Interviewer: What surface of the target does this nanobody cover?

Designer: The target is a KTSC domain-containing protein from Alphaproteobacteria, and the binder lies across aromatic-rich strands and neighbouring helices. All structures and binding outcomes here come from computation, not measurement.

Interviewer: Both chains are numbered sequentially, without an antibody scheme.

The target is: MKRDYEITRSNWNGIEIEIRWNRNYLVYDDQTHMAHLEVLSVKPDRAPLPITETGYKSHFTHVSTVEGYDSPEAFVEAWLDHASYAPAWREAQSAKAQLSLF

The starting binder is: DVQLVESGGGLVQPGGSLRLSCAASGFTLSDATLSWFRQAPGKEREFIGAIMWEIPFPYYAVSEKGRFTISRDNSKNTLYLQMNSLRPEDTAVYYCAAIVEAPDGGARHPKIYWGQGTLVTVSS

Folding the sequences together gives this model.
Amino acid sequence: MKRDYEITRSNWNGIEIEIRWNRNYLVYDDQTHMAHLEVLSVKPDRAPLPITETGYKSHFTHVSTVEGYDSPEAFVEAWLDHASYAPAWREAQSAKAQLSLF
Amino acid sequence: DVQLVESGGGLVQPGGSLRLSCAASGFTLSDATLSWFRQAPGKEREFIGAIMWEIPFPYYAVSEKGRFTISRDNSKNTLYLQMNSLRPEDTAVYYCAAIVEAPDGGARHPKIYWGQGTLVTVSS
Repeated sequence: MKRDYEITRSNWNGIEIEIRWNRNYLVYDDQTHMAHLEVLSVKPDRAPLPITETGYKSHFTHVSTVEGYDSPEAFVEAWLDHASYAPAWREAQSAKAQLSLF
Repeated sequence: DVQLVESGGGLVQPGGSLRLSCAASGFTLSDATLSWFRQAPGKEREFIGAIMWEIPFPYYAVSEKGRFTISRDNSKNTLYLQMNSLRPEDTAVYYCAAIVEAPDGGARHPKIYWGQGTLVTVSS
């Protein structure tokens, strides 16, 4: 199981993230195909993301939701982009920009 | 308790349309992946499409693209499958499924939950 993980790096809005993808986490006889996705911010270490306040997110899903994208990176970037529209995330980013002016 | 209850199945003529519903309860929808499957007599269960509740971009099996549409209604915690241009080979029991993290977020082992299914018969 651990040797089935594909590990890649991407940069989202200035945050370097590590993406760990296991398309074969659990495969049932009836073609049910559970995959596991992990997203970890690495630079800055454990920086918050729109999907996780702690910088780490574990997600289990049917494999097709991720493989319908060009890559696990593309899926994760789309997820982060969509989640970044949440008011709480926008407010946190605005507060951070305000503090950097002082 | 996790519960998934499908409804809307029935008899429809070829070329017709039908909308299936899956009422979901007993879990946090925001991180859940919800899917539609079907199983025709004598065949293995077949994936139709899936949606992660927070992401409004459902994925469909290639063979069903263009005829079937997955959508959701947040106010009713309900997943839908709109089926158009139905054919006799679409006759099957249709199932809703959910991949759910454990309650309170502490579980280390995700689980797949299935509804009871709803029968769709396409025949003249």

The first step makes A107→R, R108→P and H109→G in CDR3. Of these, only R108 reaches the target, grazing its Y25. Does the grip weaken or strengthen?

Designer: Neither, the predicted grip is essentially unchanged, so the starting design remains the incumbent, our best so far. None of the new residues finds a lasting partner, which probably explains the tie.

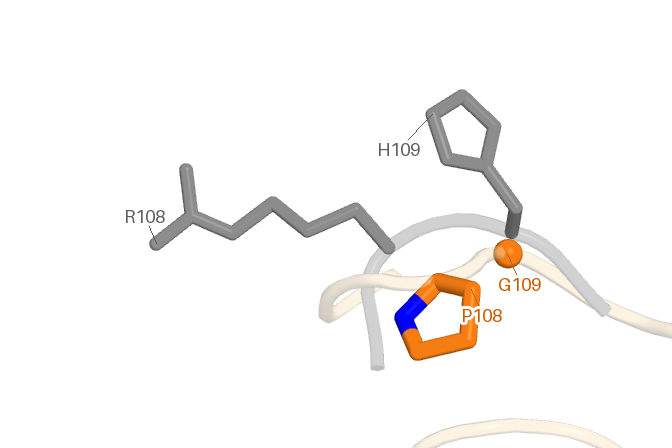
R108→P and H109→G, with no target residue near enough to draw; close-ups show old side chains gray, new ones orange and target residues blue. Only one of the repeated predictions is pictured each time, with dashes for its possible hydrogen bonds; the text goes by what most predictions agree on, which may be fewer bonds.

Interviewer: Next come E101→D, A102→Y and A107→R, where only E101 has a partner, target F60. True or false: this variant would outperform the incumbent.

Designer: True, it is predicted to bind far better and becomes the incumbent. D101 still meets target F60, while Y102 and R107 make no stable contact. Binder F57 gains target F75, and binder P56 a backbone hydrogen bond to target H82. Binder T33 trades target T61 for H59, and binder D31 loses its salt bridge to target K57. The benefit seems indirect, and no single mutation can claim it.

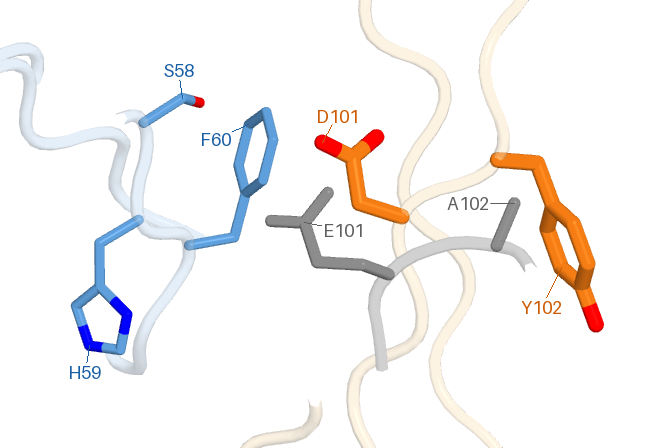
E101→D and A102→Y beside target S58, H59 and F60.

Interviewer: Binder I55 rests on target A83, while P110 lies against target Y25, L26 and F60 and makes a backbone hydrogen bond to Y28. Would I55→T with P110→A disrupt binding?

Designer: Yes, predicted binding is badly disrupted. T55 keeps target A83, but A110 touches only target M34 and F60. Losing proline's rigid ring may loosen CDR3, though the polar threonine could also contribute.

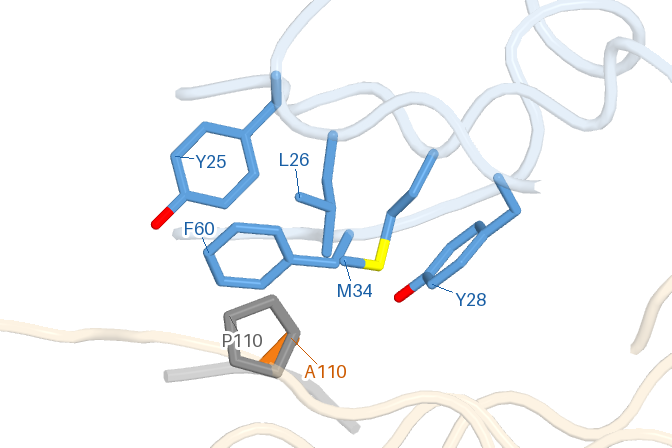
P110→A among target Y25, L26, Y28, M34 and F60.

Interviewer: Does I55→T with I99→L reduce affinity? I55 contacts target A83, and I99 target M34 and F60.

Designer: Yes, predicted affinity falls sharply. T55 only brushes target W79. L99 keeps both partners and adds target T61, but binder R108 loses hydrogen bonds to target Y25 and S58. Leucine's different branching might displace the loop.

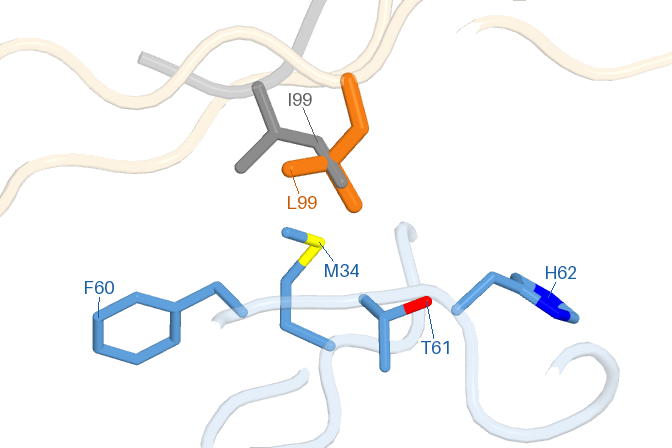
I99→L beside target M34, F60, T61 and H62.

Interviewer: Binder E54 has no regular partner, and P110 sits on the target patch around Y28 and F60. Do E54→D and P110→A weaken or strengthen the grip?

Designer: They weaken it greatly in the prediction. No reliable bound arrangement emerges, so contacts cannot explain the loss.

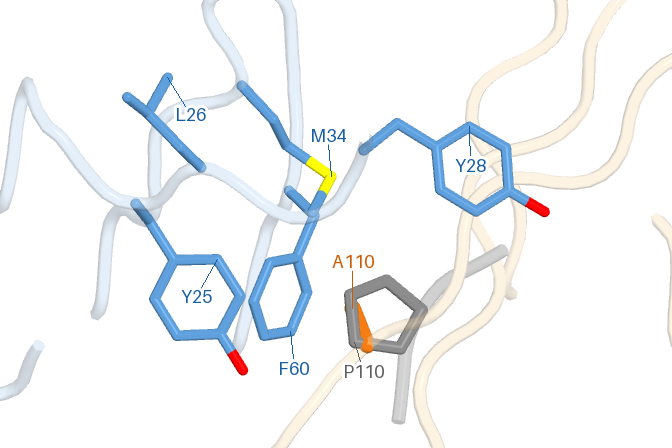
P110→A with target Y25, L26, Y28 and F60.

Interviewer: Take I55→T, I99→L and P110→A together, at the contacts with target A83, M34 and the Y28 patch. True or false: this would beat the incumbent.

Designer: False, it is expected to underperform by a wide margin. T55 and L99 keep the old partners, and A110 retains the bond to target Y28, but leaves Y25 and L26. Preserving that hydrogen bond is apparently not enough.

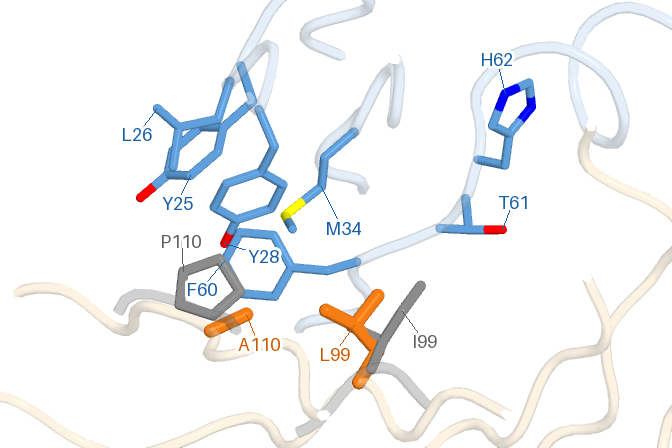
P110→A and I99→L near target Y28, M34, F60 and T61.

Interviewer: Would M52→L, I99→N and I112→L disrupt binding? M52 lies against target H59, F75 and W79, I99 against M34 and F60, and I112 against Y28.

Designer: Yes, severely, as modelled. L52 keeps only target W79, N99 hydrogen-bonds to the backbone of target F60 but leaves M34, and L112 moves to target M34. One new polar bond may not repay the lost hydrophobic packing.

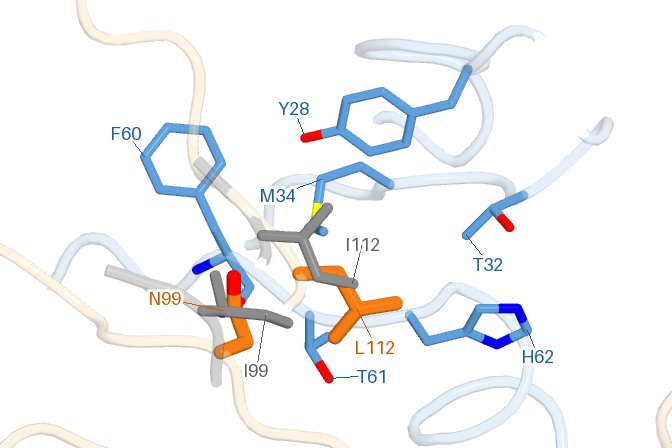
I99→N and I112→L near target Y28, T32, M34 and F60.

Interviewer: Does I99→L with H109→G reduce affinity? I99 leans on target M34 and F60, while H109 touches nothing consistently.

Designer: Yes, computed affinity drops steeply, and the binder cannot be placed with confidence. Glycine might make CDR3 too flexible, but H109→G is also part of the earlier tie, so suspicion leans toward leucine.

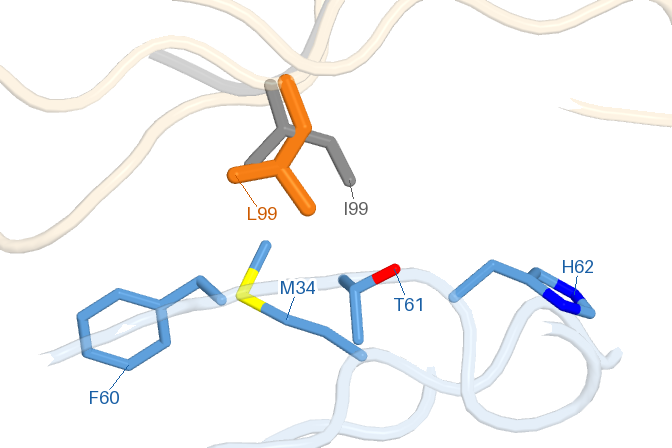
I99→L facing target M34, F60, T61 and H62.

Interviewer: Now H109→G pairs with P110→A, changing that free histidine and the proline on target Y25, L26 and F60. Weaker grip or stronger?

Designer: Much weaker, by prediction. G109 skims target F60, A110 meets target M34 and F60, and binder R45 loses its salt bridge to target D30. Both replacements give the backbone more freedom, which plausibly makes the bound shape costlier to hold.

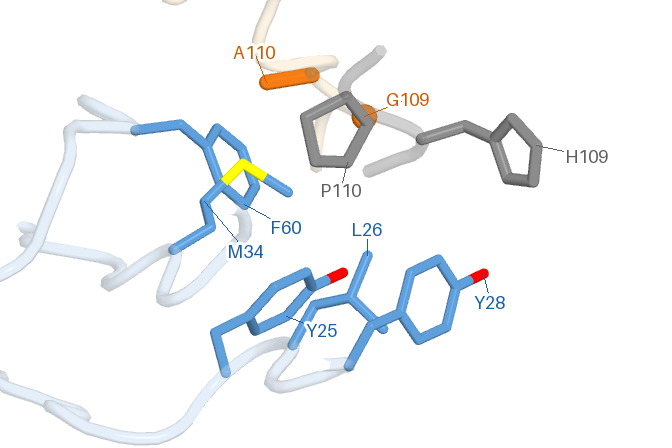
P110→A and H109→G near target Y25, L26, M34 and F60.

Interviewer: Consider A32→Y and M52→I. A32 has no stable partner, and M52 contacts target H59, F75 and W79. True or false: the variant would outperform the incumbent.

Designer: True, it is predicted to bind better, and both mutations carry forward. I52 keeps target H59 and W79, while Y32 stays unengaged. Binder Y102 takes over target F60 from D101, and binder R107 reaches target Y5, albeit near the like-charged target R20. Stiffer isoleucine or bulkier tyrosine may reseat the loops; their effects are not separated.

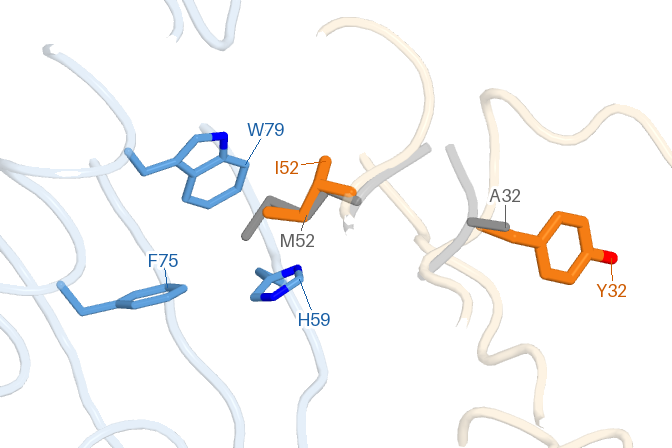
M52→I and A32→Y with target H59, F75 and W79.

Interviewer: In this incumbent, D101 grazes target S58 and H59, while P110 bonds to target Y28 and rests on F60. Would D101→E with P110→A disrupt binding?

Designer: Yes, modelled binding suffers. E101 hydrogen-bonds to target S58 and reaches F60, and A110 keeps both partners. However, binder Y102 loses target F60, and framework residues F37 and R45 lose target T32 and D30. The longer glutamate may crowd the tyrosine, or the alanine may unsettle the loop.

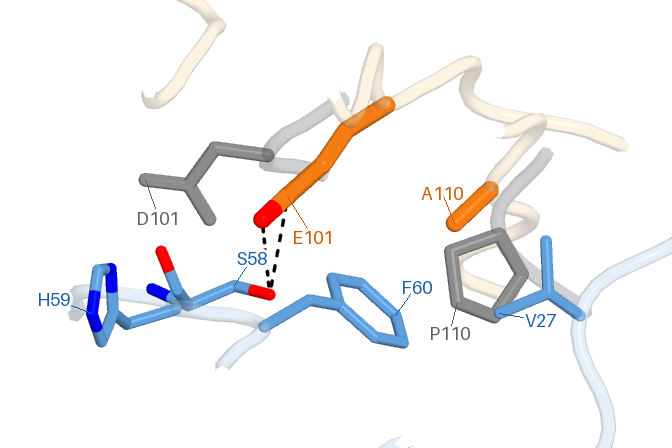
D101→E and P110→A near target V27, S58, H59 and F60.

Interviewer: Do T33→D, I55→L and F57→D reduce affinity? T33 touches target H59, I55 target A83 and A86, and F57 target F75, A78, W79 and H82.

Designer: Yes, the predicted reduction is large, with no dependable placement. Putting a charged aspartate against that largely hydrophobic helix face is a likely cost, though three things change at once.

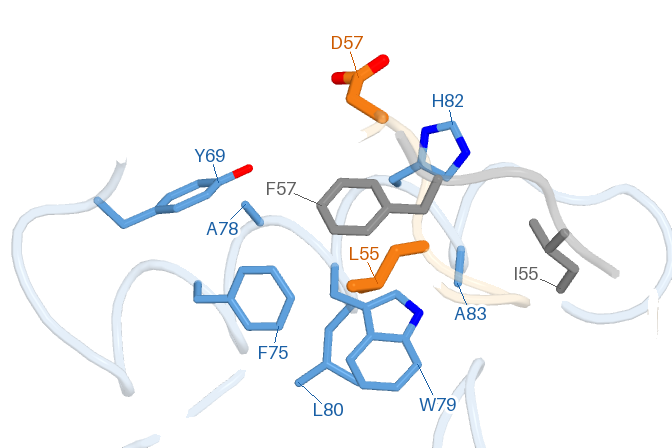
I55→L and F57→D near target F75, A78, W79, H82 and A83.

Interviewer: Binder I99 now rests on target M34, and D101 skirts target S58 and H59. Do I99→L and D101→T loosen or tighten the grip?

Designer: They loosen the predicted grip drastically, leaving no trustworthy structure to inspect. Every variant with leucine at 99 fares poorly, hinting that shape matters there, but it never appears alone.

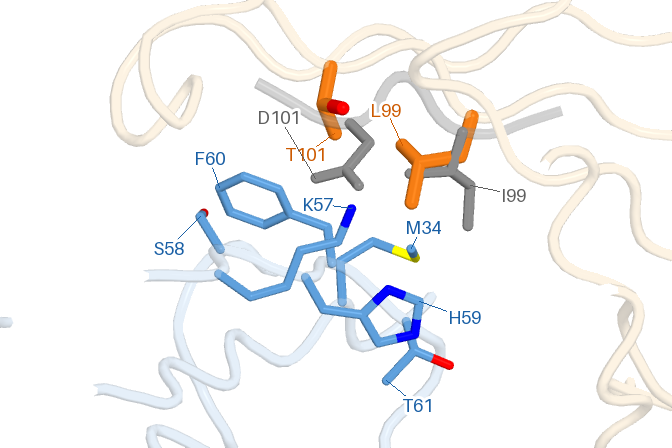
I99→L and D101→T near target M34, S58, H59 and F60.

Interviewer: Next are I55→T, R107→G and P110→A. I55 meets target A83 and A86, and P110 target Y28 and F60. R107 hydrogen-bonds to target Y5 and forms a salt bridge with target E38. True or false: this would bind better.

Designer: False, it is predicted to underperform. The binder shifts, and T55 hydrogen-bonds to target W79, but G107 holds nothing and A110 loses target Y28. Relieving the repulsion from target R20 apparently does not offset the combined losses.

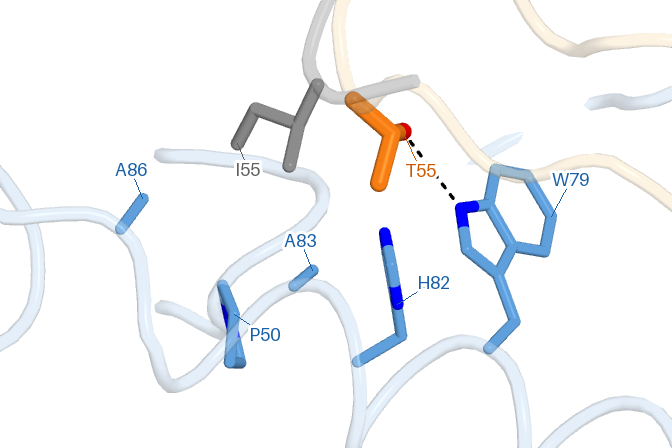
I55→T beside target W79, H82, A83 and A86.

Interviewer: Would I55→H with H109→K disrupt binding? I55 covers target A83 and A86, and H109 now touches target L26.

Designer: Yes, the computed loss is large. H55 keeps only target A83, while K109 contacts target L26 and Y28. The small alanines may suit an aliphatic partner better than a polar ring, but the contacts hardly explain so big a drop.

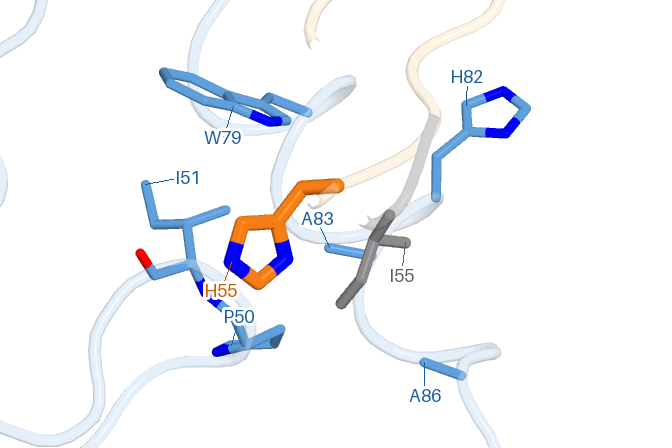
I55→H beside target P50, W79, A83 and A86.

Interviewer: Does I52→R with F57→T lower affinity? I52 sits on target H59 and W79, and F57 on the target helix from F75 to H82.

Designer: Yes, expected affinity is far lower, and no convincing complex forms. A charge and a small polar side chain probably cannot replace the hydrophobic cover over target W79.

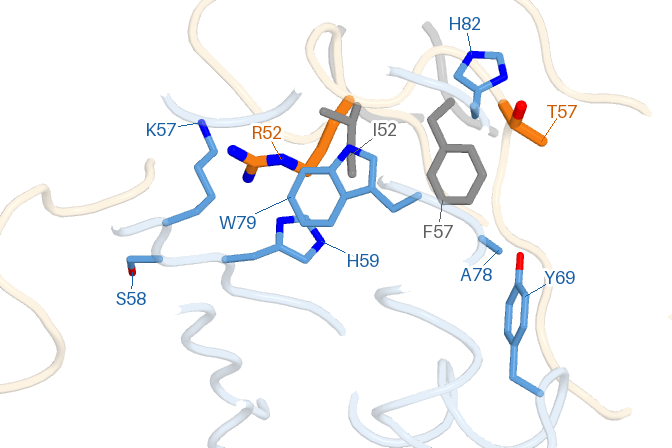
I52→R and F57→T near target H59, A78, W79 and H82.

Interviewer: F57→S and D101→E alter that same helix contact and the light touch on target S58 and H59. Do they weaken or strengthen the grip?

Designer: They greatly weaken the modelled grip. S57 scarcely reaches target H82, E101 meets target F60, and the binder moves, losing framework contacts with target D30, T32 and H62. This suggests the phenyl ring helps anchor the whole orientation.

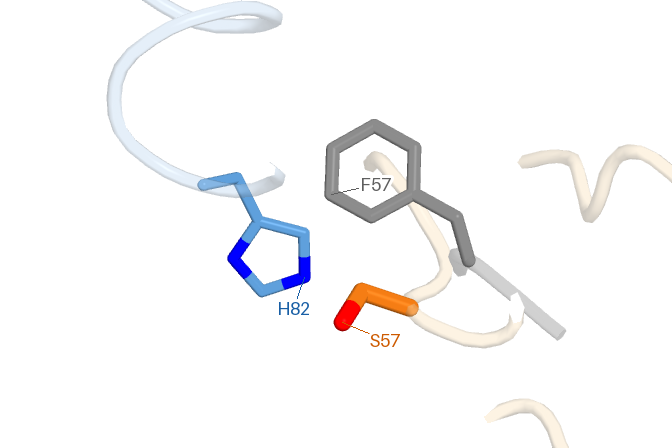
F57→S beside target H82.

Interviewer: Binder R108 makes a backbone hydrogen bond to target Y25, and P110 holds target Y28 and F60. True or false: R108→P with P110→A would outperform the incumbent.

Designer: False, predicted binding is worse. P108 keeps its bond and adds target H36 and F60, but A110 loses target Y28, and binder R45 loses its salt bridge. A proline at 108 seemingly cannot stand in for one at 110.

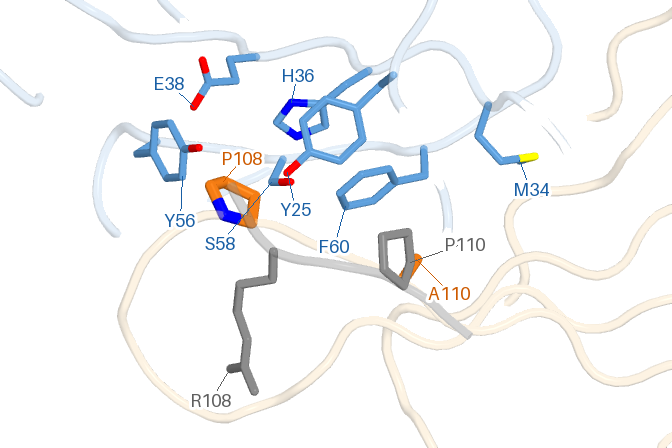
R108→P and P110→A near target Y25, M34, H36 and F60.

Interviewer: Would F57→I with I99→M disrupt binding? F57 spans target F75, A78, W79 and H82, and I99 touches target M34.

Designer: Yes, heavily, according to the prediction. The binder repositions, and I57 retains only target H82, although M99 adds target T61 and H62. Hydrophobicity alone looks insufficient at 57, where a broad, flat ring may be needed.

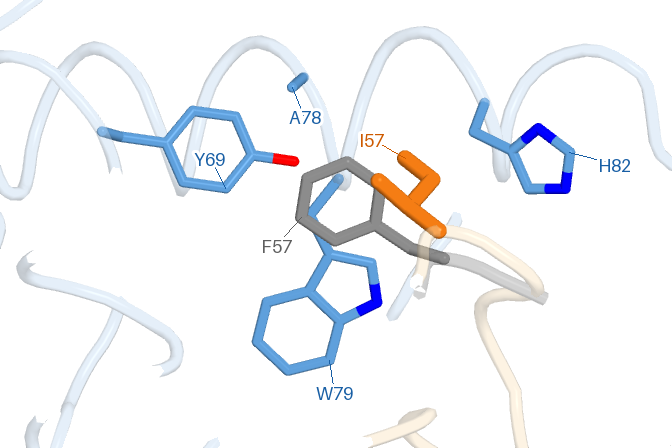
F57→I near target Y69, A78, W79 and H82.

Interviewer: Which design is best overall?

Designer: The one carrying A32→Y, M52→I, E101→D, A102→Y and A107→R. It is predicted to bind far better than the start, with a confidently modelled interface.

Its sequence is: DVQLVESGGGLVQPGGSLRLSCAASGFTLSDYTLSWFRQAPGKEREFIGAIIWEIPFPYYAVSEKGRFTISRDNSKNTLYLQMNSLRPEDTAVYYCAAIVDYPDGGRRHPKIYWGQGTLVTVSS

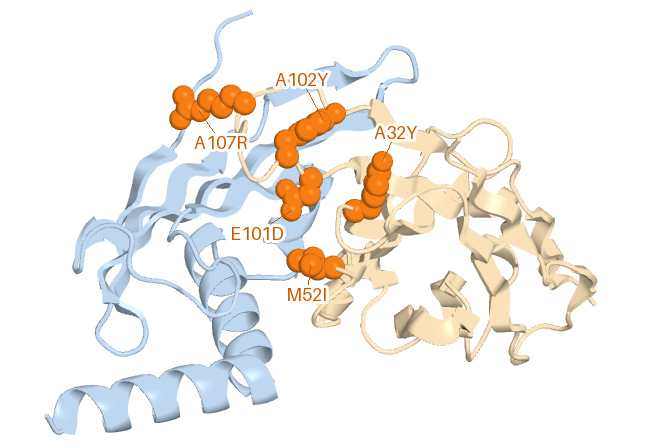
The final complex, with the target pale blue, the binder pale orange and side chains that differ from the start as orange spheres.

Interviewer: So what does this target want from a binder?

Designer: The predictions favor closely fitted hydrophobic side chains in CDR2: aromatic F57 against target F75, A78, W79 and H82, I52 on target H59 and W79, and I55 on target A83 and A86.

On the strands, they favor binder I99 and I112 around target M34, Y102 on target F60 with a short aspartate preceding it, and rigid P110 by target Y28. Binder R107 and R45 supply positive charges for target E38 and D30.

Because the mutations come in groups, individual preferences remain inferences. Still, the predictions argue against polar residues at 55, smaller or charged ones at 57, arginine at 52, and replacing I99 or P110, even with side chains as mild as leucine or alanine.